# Fitting a two-helix minibinder to a ricin B lectin domain

Let's begin with the surface our binder covers. It belongs to a ricin B lectin domain-containing protein from Marchantiales, and it is mostly loops, with a few strand residues among them. Nonpolar side chains lie alongside exposed backbone and charges of both signs.

Here is the target: MAAEEHYGHHHLHRHEHRSNLHMTHNNPGGYNPAHPTGELVSVFSEANPNYRLAVKPDGVVLAFKNRHDPQQQWIKVDMRDKFTDQQGCPGFILINKATGMALKHGTELGDPVTAELWRPNYLDNSILWSQSSDVGKGYSTIRLVTNITLNLDADHGDRKHGGIKDGHRLLLHTWTKGENQKWKMEPVEVEPEPSPYDS

And here is our 77-residue starting binder: SLRELERRYSNLSNQYYQASWQVRQEVYQFYAPGEGAYSPEERERFAEEQERKMEKVMRKYKPKFDAIEEKMEELEQ

Predicted starting complex, target first:
């Protein structure tokens, strides 16, 4: 039987809504401890760092940055103990904070990058990614852990093709050295909550 | 005004987050016992149902986000 693959032991940093004292009990349905755990990040391309990877109602896009919007925040779940790519780089999953959806790839050149509800305790290769070593200026590629020749690509988002705009779509593409294939993950700073104190 | 639109956007994002939370809780509960608790057919039916529920949530909120974003773009001109 498939081993119970334990997603990272790193505690999920999720206190943004739970640390607000007078509002912490507004979550319907109570707590469920099976939340994903990992570093909270924002993801952007060298092509235009003002646009961030997001799950919008339309699907997976690059959207103009908004540091308060959980649609642009991702929990990076470290999978290095279970998966590495062909170059030995550690595997990971990106879980969208707003939706609980995992960033999902296909298997072929040109396939769209989409999102799918993450299934705890169920492993799906289509949500496993790896990050290359530095390909310049601290940027890296993000590619399929199972096929490092296919990279996250902001479709025609390099400057020669008009650049990144709000709603820009993502797909899989082979390495072109374009800035639209070069990515950084930036830690998301948790804002101090303007919570009441009991005094 | 832009401040009012930002407030509406934040409120809408929170509503959307809460709606998706409910779908996500059903997923967590279904998968908590482990892969062997349900047949492959049951797992597939459940997954399809939850994807439809999430798609419905996304379709409900899409025009609401679009409307606010359009007004914000108008103010940037």
């Amino acid at each position: 039987m498939a081993a119970e693959e334990h997603y990272g032991h790193h505690h999920l940093h999720r206190h943004e809504h739970r640390s607000n004292l007078h509002m912490t009990h507004n979550n319907p349905g109570g707590y469920n401890p099976a939340h994903p755990t990992g570093e909270l990040v924002s993801v952007f391309s060298e092509a235009n760092p003002n646009y961030r990877l997001a799950v919008k109602p339309d699907g997976v896009v690059l959207a103009f940055k908004n540091r308060h919007d959980p649609q642009q925040q991702w929990i990076k779940v470290d999978m290095r103990d279970k998966f590495t790519d062909q170059q030995g780089c550690p595997g990971f999953i990106l879980i969208n904070k707003a939706t609980g959806m995992a960033l999902k790839h296909g298997t072929e050149l040109g396939d769209p990058v989409t999102a799918e509800l993450w299934r705890p305790n169920y492993l799906d290769n289509s949500i496993l990614w790896s990050q290359s070593s530095d390909v310049g200026k601290g940027y890296s590629t993000i590619r399929l852990v199972t096929n490092i020749t296919l990279n996250l690509d902001a479709d025609h988002g390099d400057r020669k093709h008009g650049g990144i705009k709000d709603g820009h779509r993502l797909l899989l593409h082979t390495w072109t050295k374009g800035e639209n294939q070069k990515w950084k993950m930036e830690p998301v700073e948790v804002e101090p909550e303007p919570s009441p104190y009991d005094s | 005004s832009l401040r009012e639109l930002e407030r509406r956007y934040s409120n809408l994002s929170n509503q959307y987050y809460q709606a998706s939370w409910q779908v996500r809780q059903e997923v967590y509960q279904f998968y908590a016992p482990g892969e062997g608790a349900y047949s492959p057919e049951e797992r597939e039916r459940f997954a399809e149902e939850q994807e439809r529920k999430m798609e419905k949530v996304m379709r409900k909120y899409k025009p609401k986000f679009d409307a606010i974003e359009e007004k914000m773009e108008e103010l940037e001109q």

The binder's first helix runs past target D69 and Q71, across K97 to G100, and on to P120. Its second helix meets target L117, M101 and the loop from K56 to D58.

All structures and effects here come from a structure prediction model, and real binding may differ. Each mutant is built on the running best and compared with it, and changed positions always belong to the binder.

## 1. Positions 31 and 50

We start with Y to F at position 31 and Q to Y at position 50. The original tyrosine rests on target R119 and P120, while the glutamine grazes L117. Predicted binding is weaker, so we keep the starting design. The mutant has no reliable placement, and this result alone cannot separate the changes.

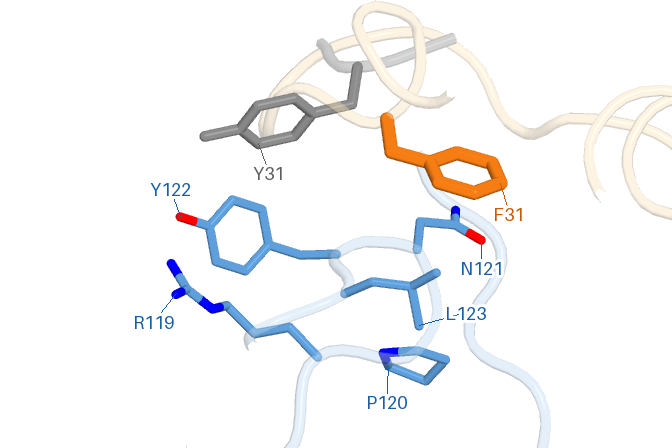
Y to F at position 31 near target R119 and P120, with the old side chain gray, the new one orange and target residues blue. In every panel, a dashed line is a polar contact in that particular model; the text follows the consensus of the predictions, so the two can differ.

## 2. Positions 9, 13 and 69

Next come Y to K at position 9, S to D at position 13 and E to K at position 69. The tyrosine hydrogen-bonds to target D69, the serine brushes D69 and Q71, and the glutamate pairs with target K56, near D166.

This mutant is predicted to bind more weakly. Its pose is uncertain, but repulsion is plausible: we have put an acid near target D69 and a lysine near K56.

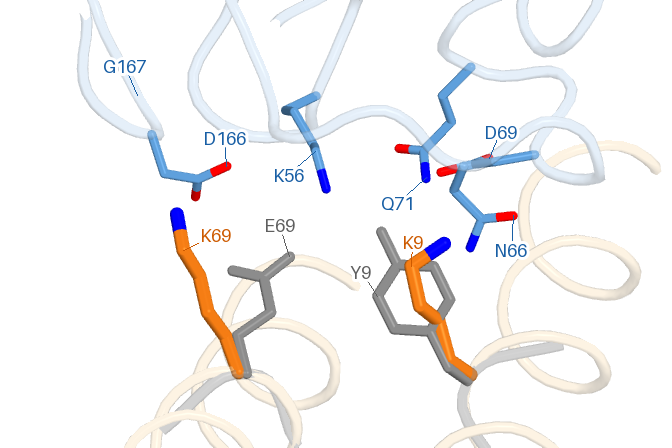
Y to K at position 9 and E to K at position 69, overlaid on the earlier pose near target K56, D69 and D166.

## 3. Positions 22, 31 and 51

Now take Q to V at position 22, Y to E at position 31 and E to S at position 51. The glutamine has no steady partner, the tyrosine lies on target R119 and P120, and the original glutamate hydrogen-bonds to the backbone of target L117.

Predicted binding weakens, with no dependable pose. One possible cost is replacing a ring with a charge beside target P120.

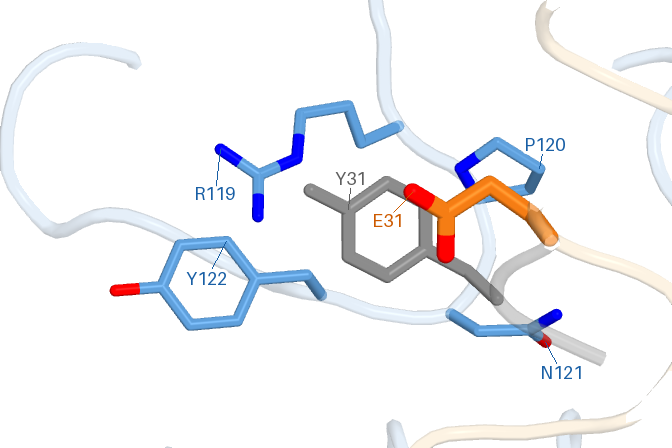
Y to E at position 31 beside target R119 and P120.

## 4. Positions 14, 16 and 24

Here we have N to V at position 14, Y to E at position 16 and R to N at position 24. Binder N14 makes no lasting contact, Y16 meets target Q71 and T99, and R24 meets target T99 and G100.

The prediction is weaker binding. There is no trustworthy pose, though shortening two interface side chains probably sacrifices packing.

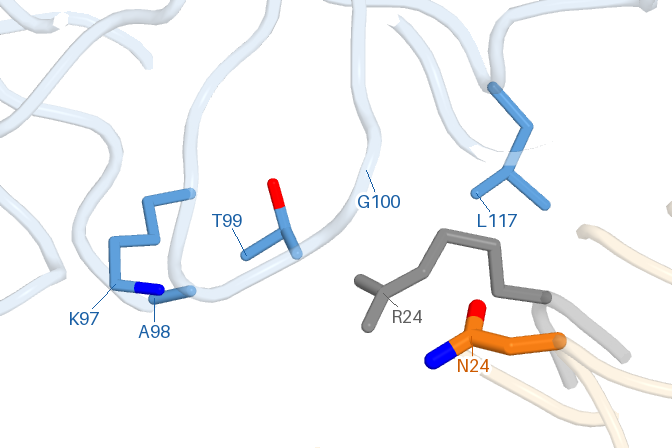
R to N at position 24, overlaid on the earlier pose near target T99 and G100.

## 5. Position 31

What about Y to F at position 31 alone, where the tyrosine touches target R119 and P120? Predicted binding is stronger, and this becomes the running best.

Phenylalanine keeps both contacts, and the backbone of binder A32 gains a hydrogen bond to target N121. The ring apparently suffices without its hydroxyl, which implicates the tyrosine at position 50 in our first mutant's loss.

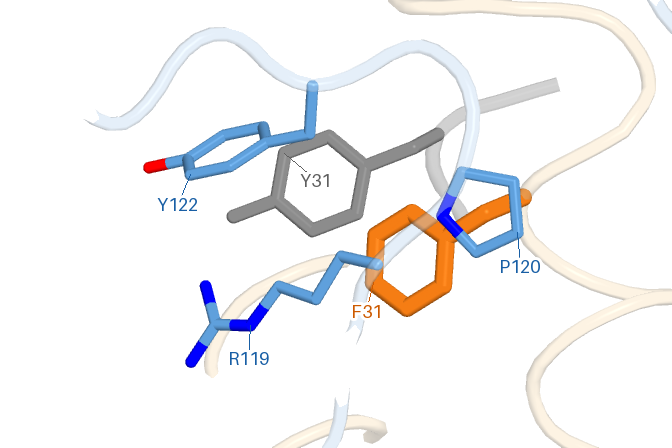
Y to F at position 31 with target R119, P120 and Y122.

## 6. Positions 43, 51 and 65

Consider R to A at position 43, E to R at position 51 and F to Y at position 65. Binder R43 skims target Y122, E51 packs against target L117 and bonds to its backbone, and F65 currently rests on target Q71.

The mutant is predicted to bind more tightly, so all three carry forward. The binder shifts, its R51 forms a salt bridge with target E116, and its E6 and S10 reach target H68. The other two new side chains make only glancing contact. Charge pairing is a likely contributor, though it is not isolated.

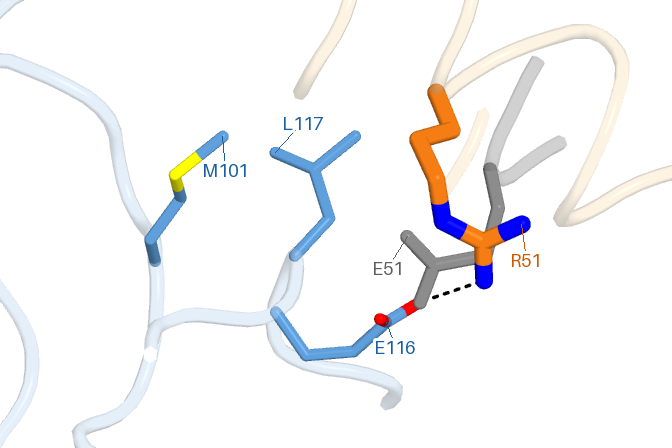
E to R at position 51 near target M101, E116 and L117.

## 7. Positions 23, 27 and 33

We turn to V to I at position 23, V to T at position 27 and P to L at position 33. Both valines graze target L117, the second also W118 and R119, while the loop proline has no regular partner.

Predicted binding is much weaker. The new residues add no contacts, and packing is lost elsewhere, including binder F31 on target P120 and binder M54 on target L117. Perhaps these positions help hold the helices in place.

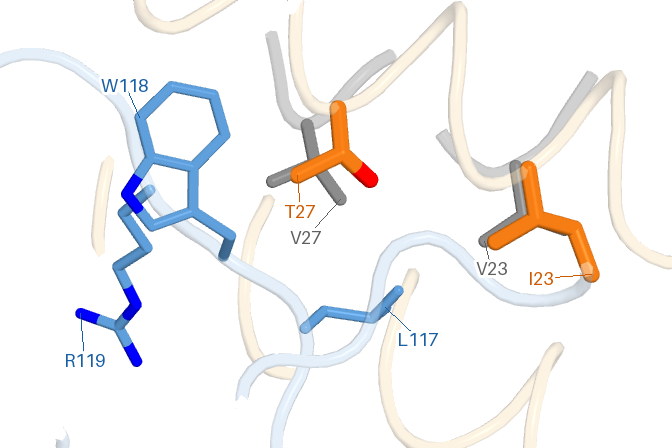
V to T at position 27 and V to I at position 23 near target L117, W118 and R119.

## 8. Positions 16 and 47

This pair is Y to F at position 16 and A to M at position 47. The tyrosine sits against target Q71 and A98, and the alanine just reaches R119.

Predicted binding is much stronger, and we keep both. In a shifted pose, binder F16 nestles among target P57, Q71 and T99, while binder M47 covers target L117 and R119. Binder Y9 lets go of target D69. Better nonpolar packing at either changed site could explain the gain.

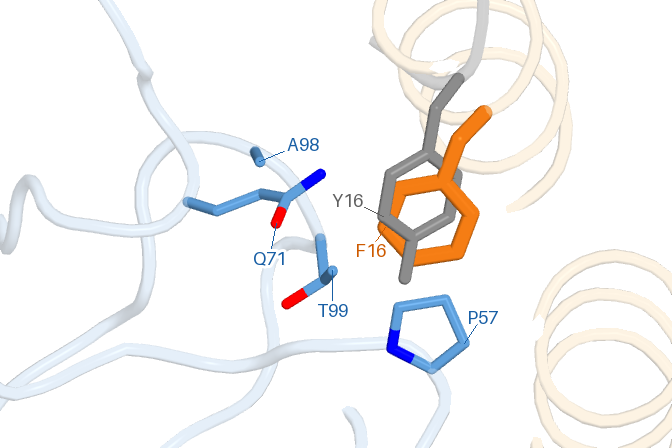
Y to F at position 16 among target P57, Q71, A98 and T99.

## 9. Positions 17, 25 and 62

Next are Y to V at position 17, Q to N at position 25 and K to R at position 62. The tyrosine contacts target P70 and A98, the glutamine brushes H35, and the lysine lies along P57 and pairs with D58.

Predicted binding is about the same, so the running best stays. Valine and arginine keep the old partners and add contacts, but the pose moves and binder R24 loses its bond to target A98. Gains and losses may cancel.

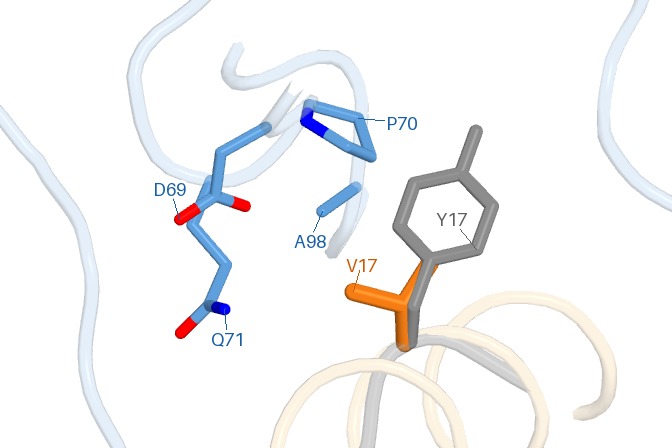
Y to V at position 17 near target P70, Q71 and A98, with the old binder overlaid on the new pose.

## 10. Positions 13, 45 and 62

Now we combine S to K at position 13, R to A at position 45 and K to R at position 62. Binder S13 grazes target Q71, R45 has no steady contact, and K62 engages target P57 and D58.

This one is predicted to bind more tightly and becomes the running best. Binder K13 makes a salt bridge with target D69, R62 preserves the old contacts, and binder R24 gains a hydrogen bond to the backbone of target K97. The new charge pair may be what helps, but the changes come together.

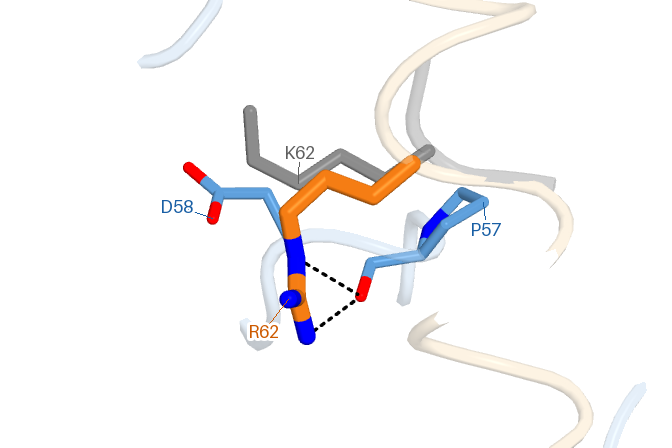
K to R at position 62 beside target P57 and D58.

## 11. Positions 24, 50 and 62

Take R to G at position 24, Q to E at position 50 and R to W at position 62. The first arginine bonds to the target backbone at K97 and A98, the glutamine skims L117, and the second arginine pairs with D58.

Binding is predicted to be far weaker. Glycine loses those backbone bonds, and tryptophan keeps the packing on target P57 and D58 without the salt bridge. Both losses probably matter, and glycine may also loosen the helix.

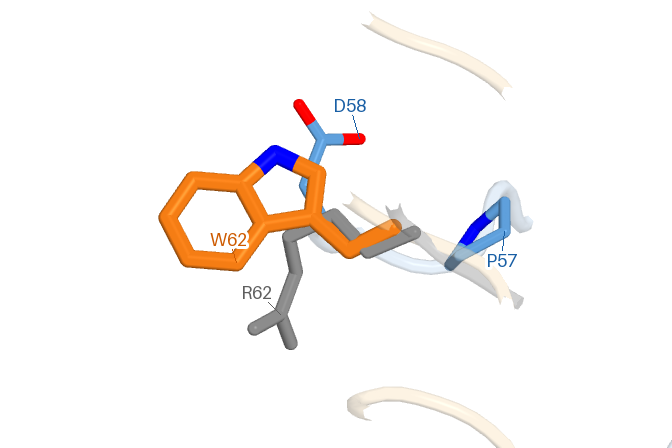
R to W at position 62 beside target P57 and D58.

## 12. Position 16

The change here is F to H at position 16, whose ring touches target P57, Q71 and T99. Predicted binding is much weaker, and the binder cannot be placed with confidence. Histidine is smaller and more polar, so I infer that this site prefers a nonpolar ring.

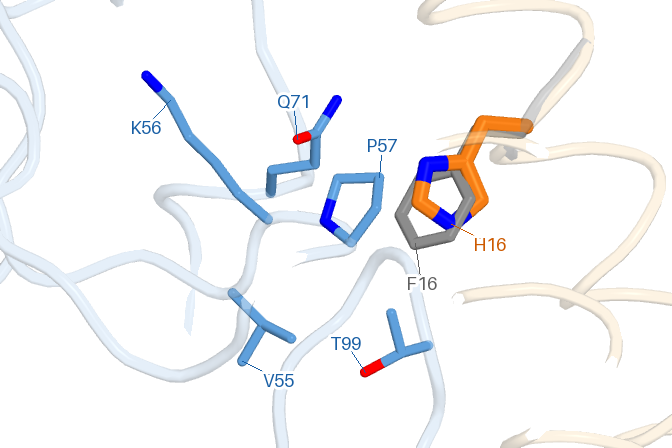
F to H at position 16, overlaid on the earlier pose near target P57, Q71 and T99.

## 13. Positions 43, 58 and 62

We move to A to R at position 43, M to A at position 58 and R to D at position 62. Binder A43 brushes target R119, M58 covers target P57 and M101, and R62 pairs with target D58.

The mutant is predicted to bind far more weakly. No reliable pose emerges, but alanine could leave a gap, and aspartate could repel target D58.

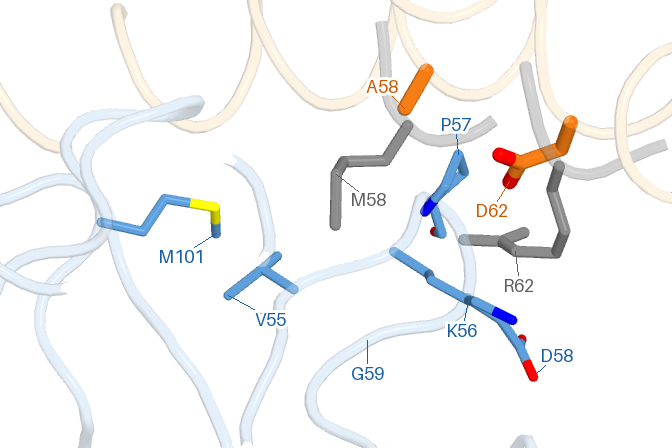
R to D at position 62 and M to A at position 58, overlaid on the earlier pose near target P57, D58 and M101.

## 14. Positions 40 and 50

Consider P to Q at position 40 and Q to A at position 50, which lightly touch target R119 and L117, respectively. Predicted binding is essentially unchanged, and neither is kept. The pose shifts and binder Q40 hydrogen-bonds to target R119, but a bond at the rim may offer little over one to water.

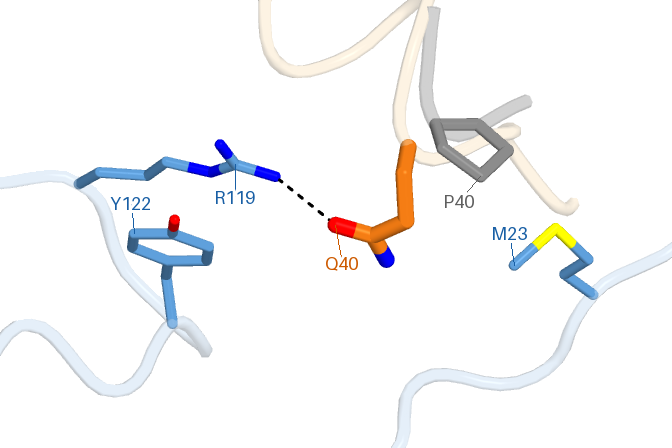
P to Q at position 40 near target R119 and Y122, with the old binder overlaid on the new pose.

## 15. Positions 16, 47 and 50

Here come F to A at position 16, M to L at position 47 and Q to E at position 50. The phenylalanine meets target P57, Q71 and T99, the methionine covers L117 and R119, and the glutamine grazes L117.

Much weaker binding is predicted, with no clear pose. Losing the ring is my main suspect, given the histidine result, although the other changes may contribute.

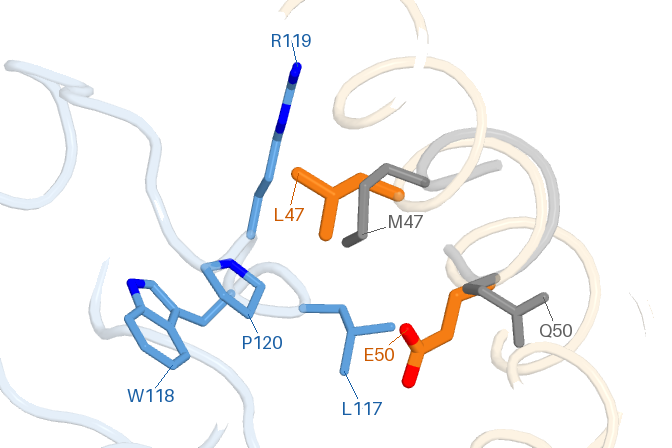
M to L at position 47 and Q to E at position 50, overlaid on the earlier pose near target L117 and R119.

## 16. Positions 16, 24 and 58

Now try F to W at position 16, R to Q at position 24 and M to F at position 58. Binder F16 and M58 both lean on target P57, while the arginine bonds to the target backbone at K97 and A98.

Predicted binding is weaker. Both new rings reach target V55, and the glutamine bonds to the backbone of target W118. But the binder shifts, and its V27 and M47 lose their packing against target L117. Added bulk may be displacing the helices.

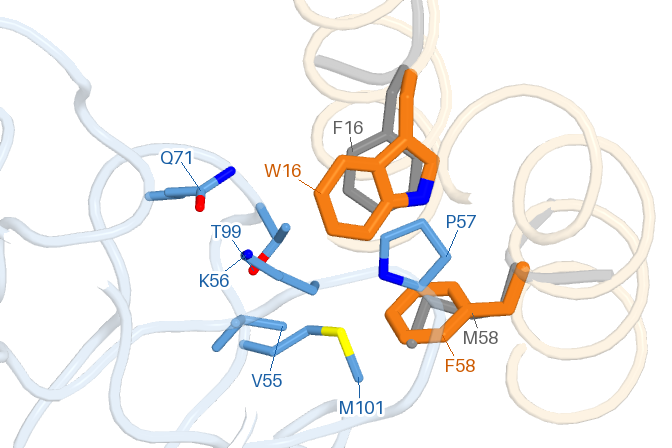
F to W at position 16 and M to F at position 58 near target V55, P57 and M101, with the old binder overlaid on the new pose.

## 17. Positions 13 and 51

This mutant carries K to L at position 13 and R to E at position 51. The old residues form salt bridges with target D69 and E116, respectively.

It is predicted to bind much more weakly. Leucine still touches target D69 and glutamate keeps a backbone bond to target L117, but both bridges vanish, and an acid now faces target E116. That suggests charge matching matters here.

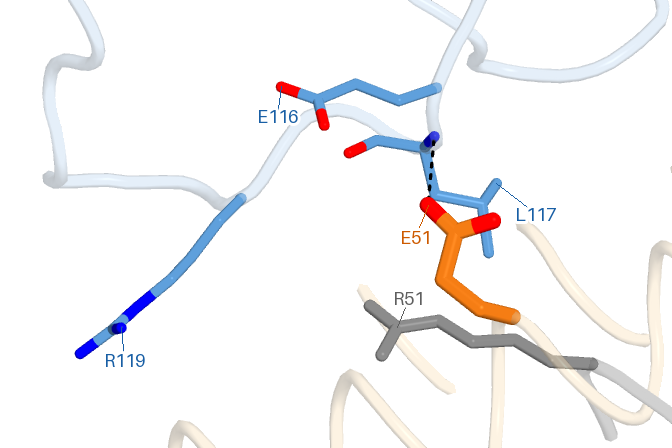
R to E at position 51 near target E116, L117 and R119.

## 18. Positions 44 and 65

Take E to L at position 44 and Y to H at position 65. The glutamate skims target R119, while the tyrosine rests on target P57 and hydrogen-bonds to Q71.

Predicted binding is far weaker. Histidine may cover the proline less well, but without a dependable pose, contacts cannot settle the cause.

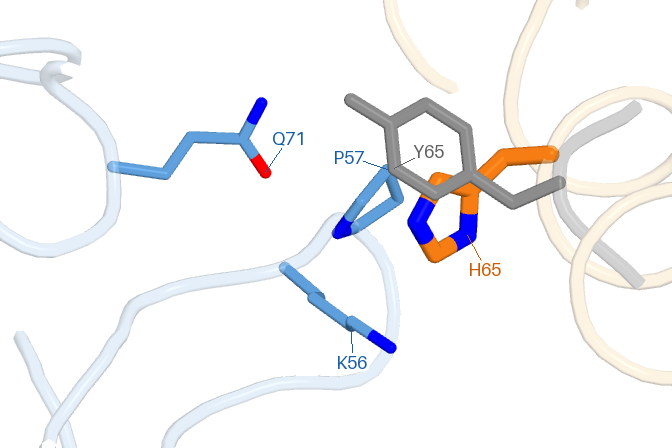
Y to H at position 65, overlaid on the earlier pose near target K56, P57 and Q71.

## What this target wants

Our overall best is mutant 10, which also carries the changes from mutants 5, 6 and 8. Its interface is modelled with confidence, and it is predicted to bind much more tightly than the start.

Here is its sequence: SLRELERRYSNLKNQFYQASWQVRQEVYQFFAPGEGAYSPEEAEAFMEEQRRKMEKVMRKYRPKYDAIEEKMEELEQ

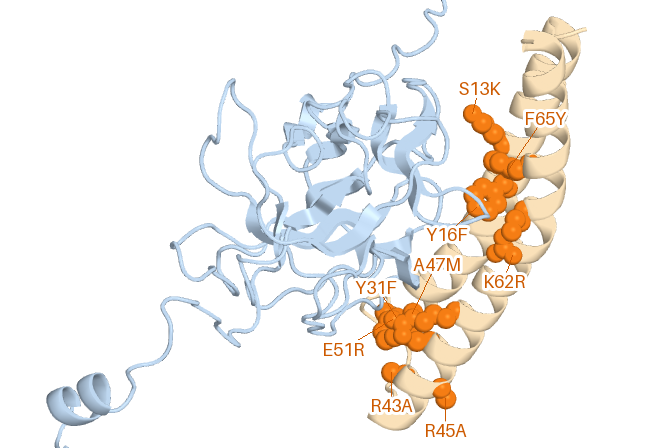
The final complex, with the target pale blue, the binder pale orange and side chains that differ from the start as orange spheres.

The predictions favor nonpolar packing bordered by matched charges. Binder F16, M58, Y61 and Y65 surround target P57, and binder M54 covers target M101. Further along, binder V27, Y28, F31 and M47 cover the target stretch from L117 to P120. Single changes support phenylalanine at positions 16 and 31, while the other preferences are inferred from contacts and grouped changes.

The predictions also favor positive side chains at binder positions 13, 51 and 62, facing target D69, E116 and D58, respectively. They favor keeping binder E69 opposite target K56, and binder R24 against the target backbone at K97 and A98.

They disfavor like charges across these pairs, a small or polar residue at position 16, and probably extra bulk at positions 16, 50 and 58. Extra contacts alone do not ensure stronger predicted binding, especially when making them pulls the binder away from those it already has.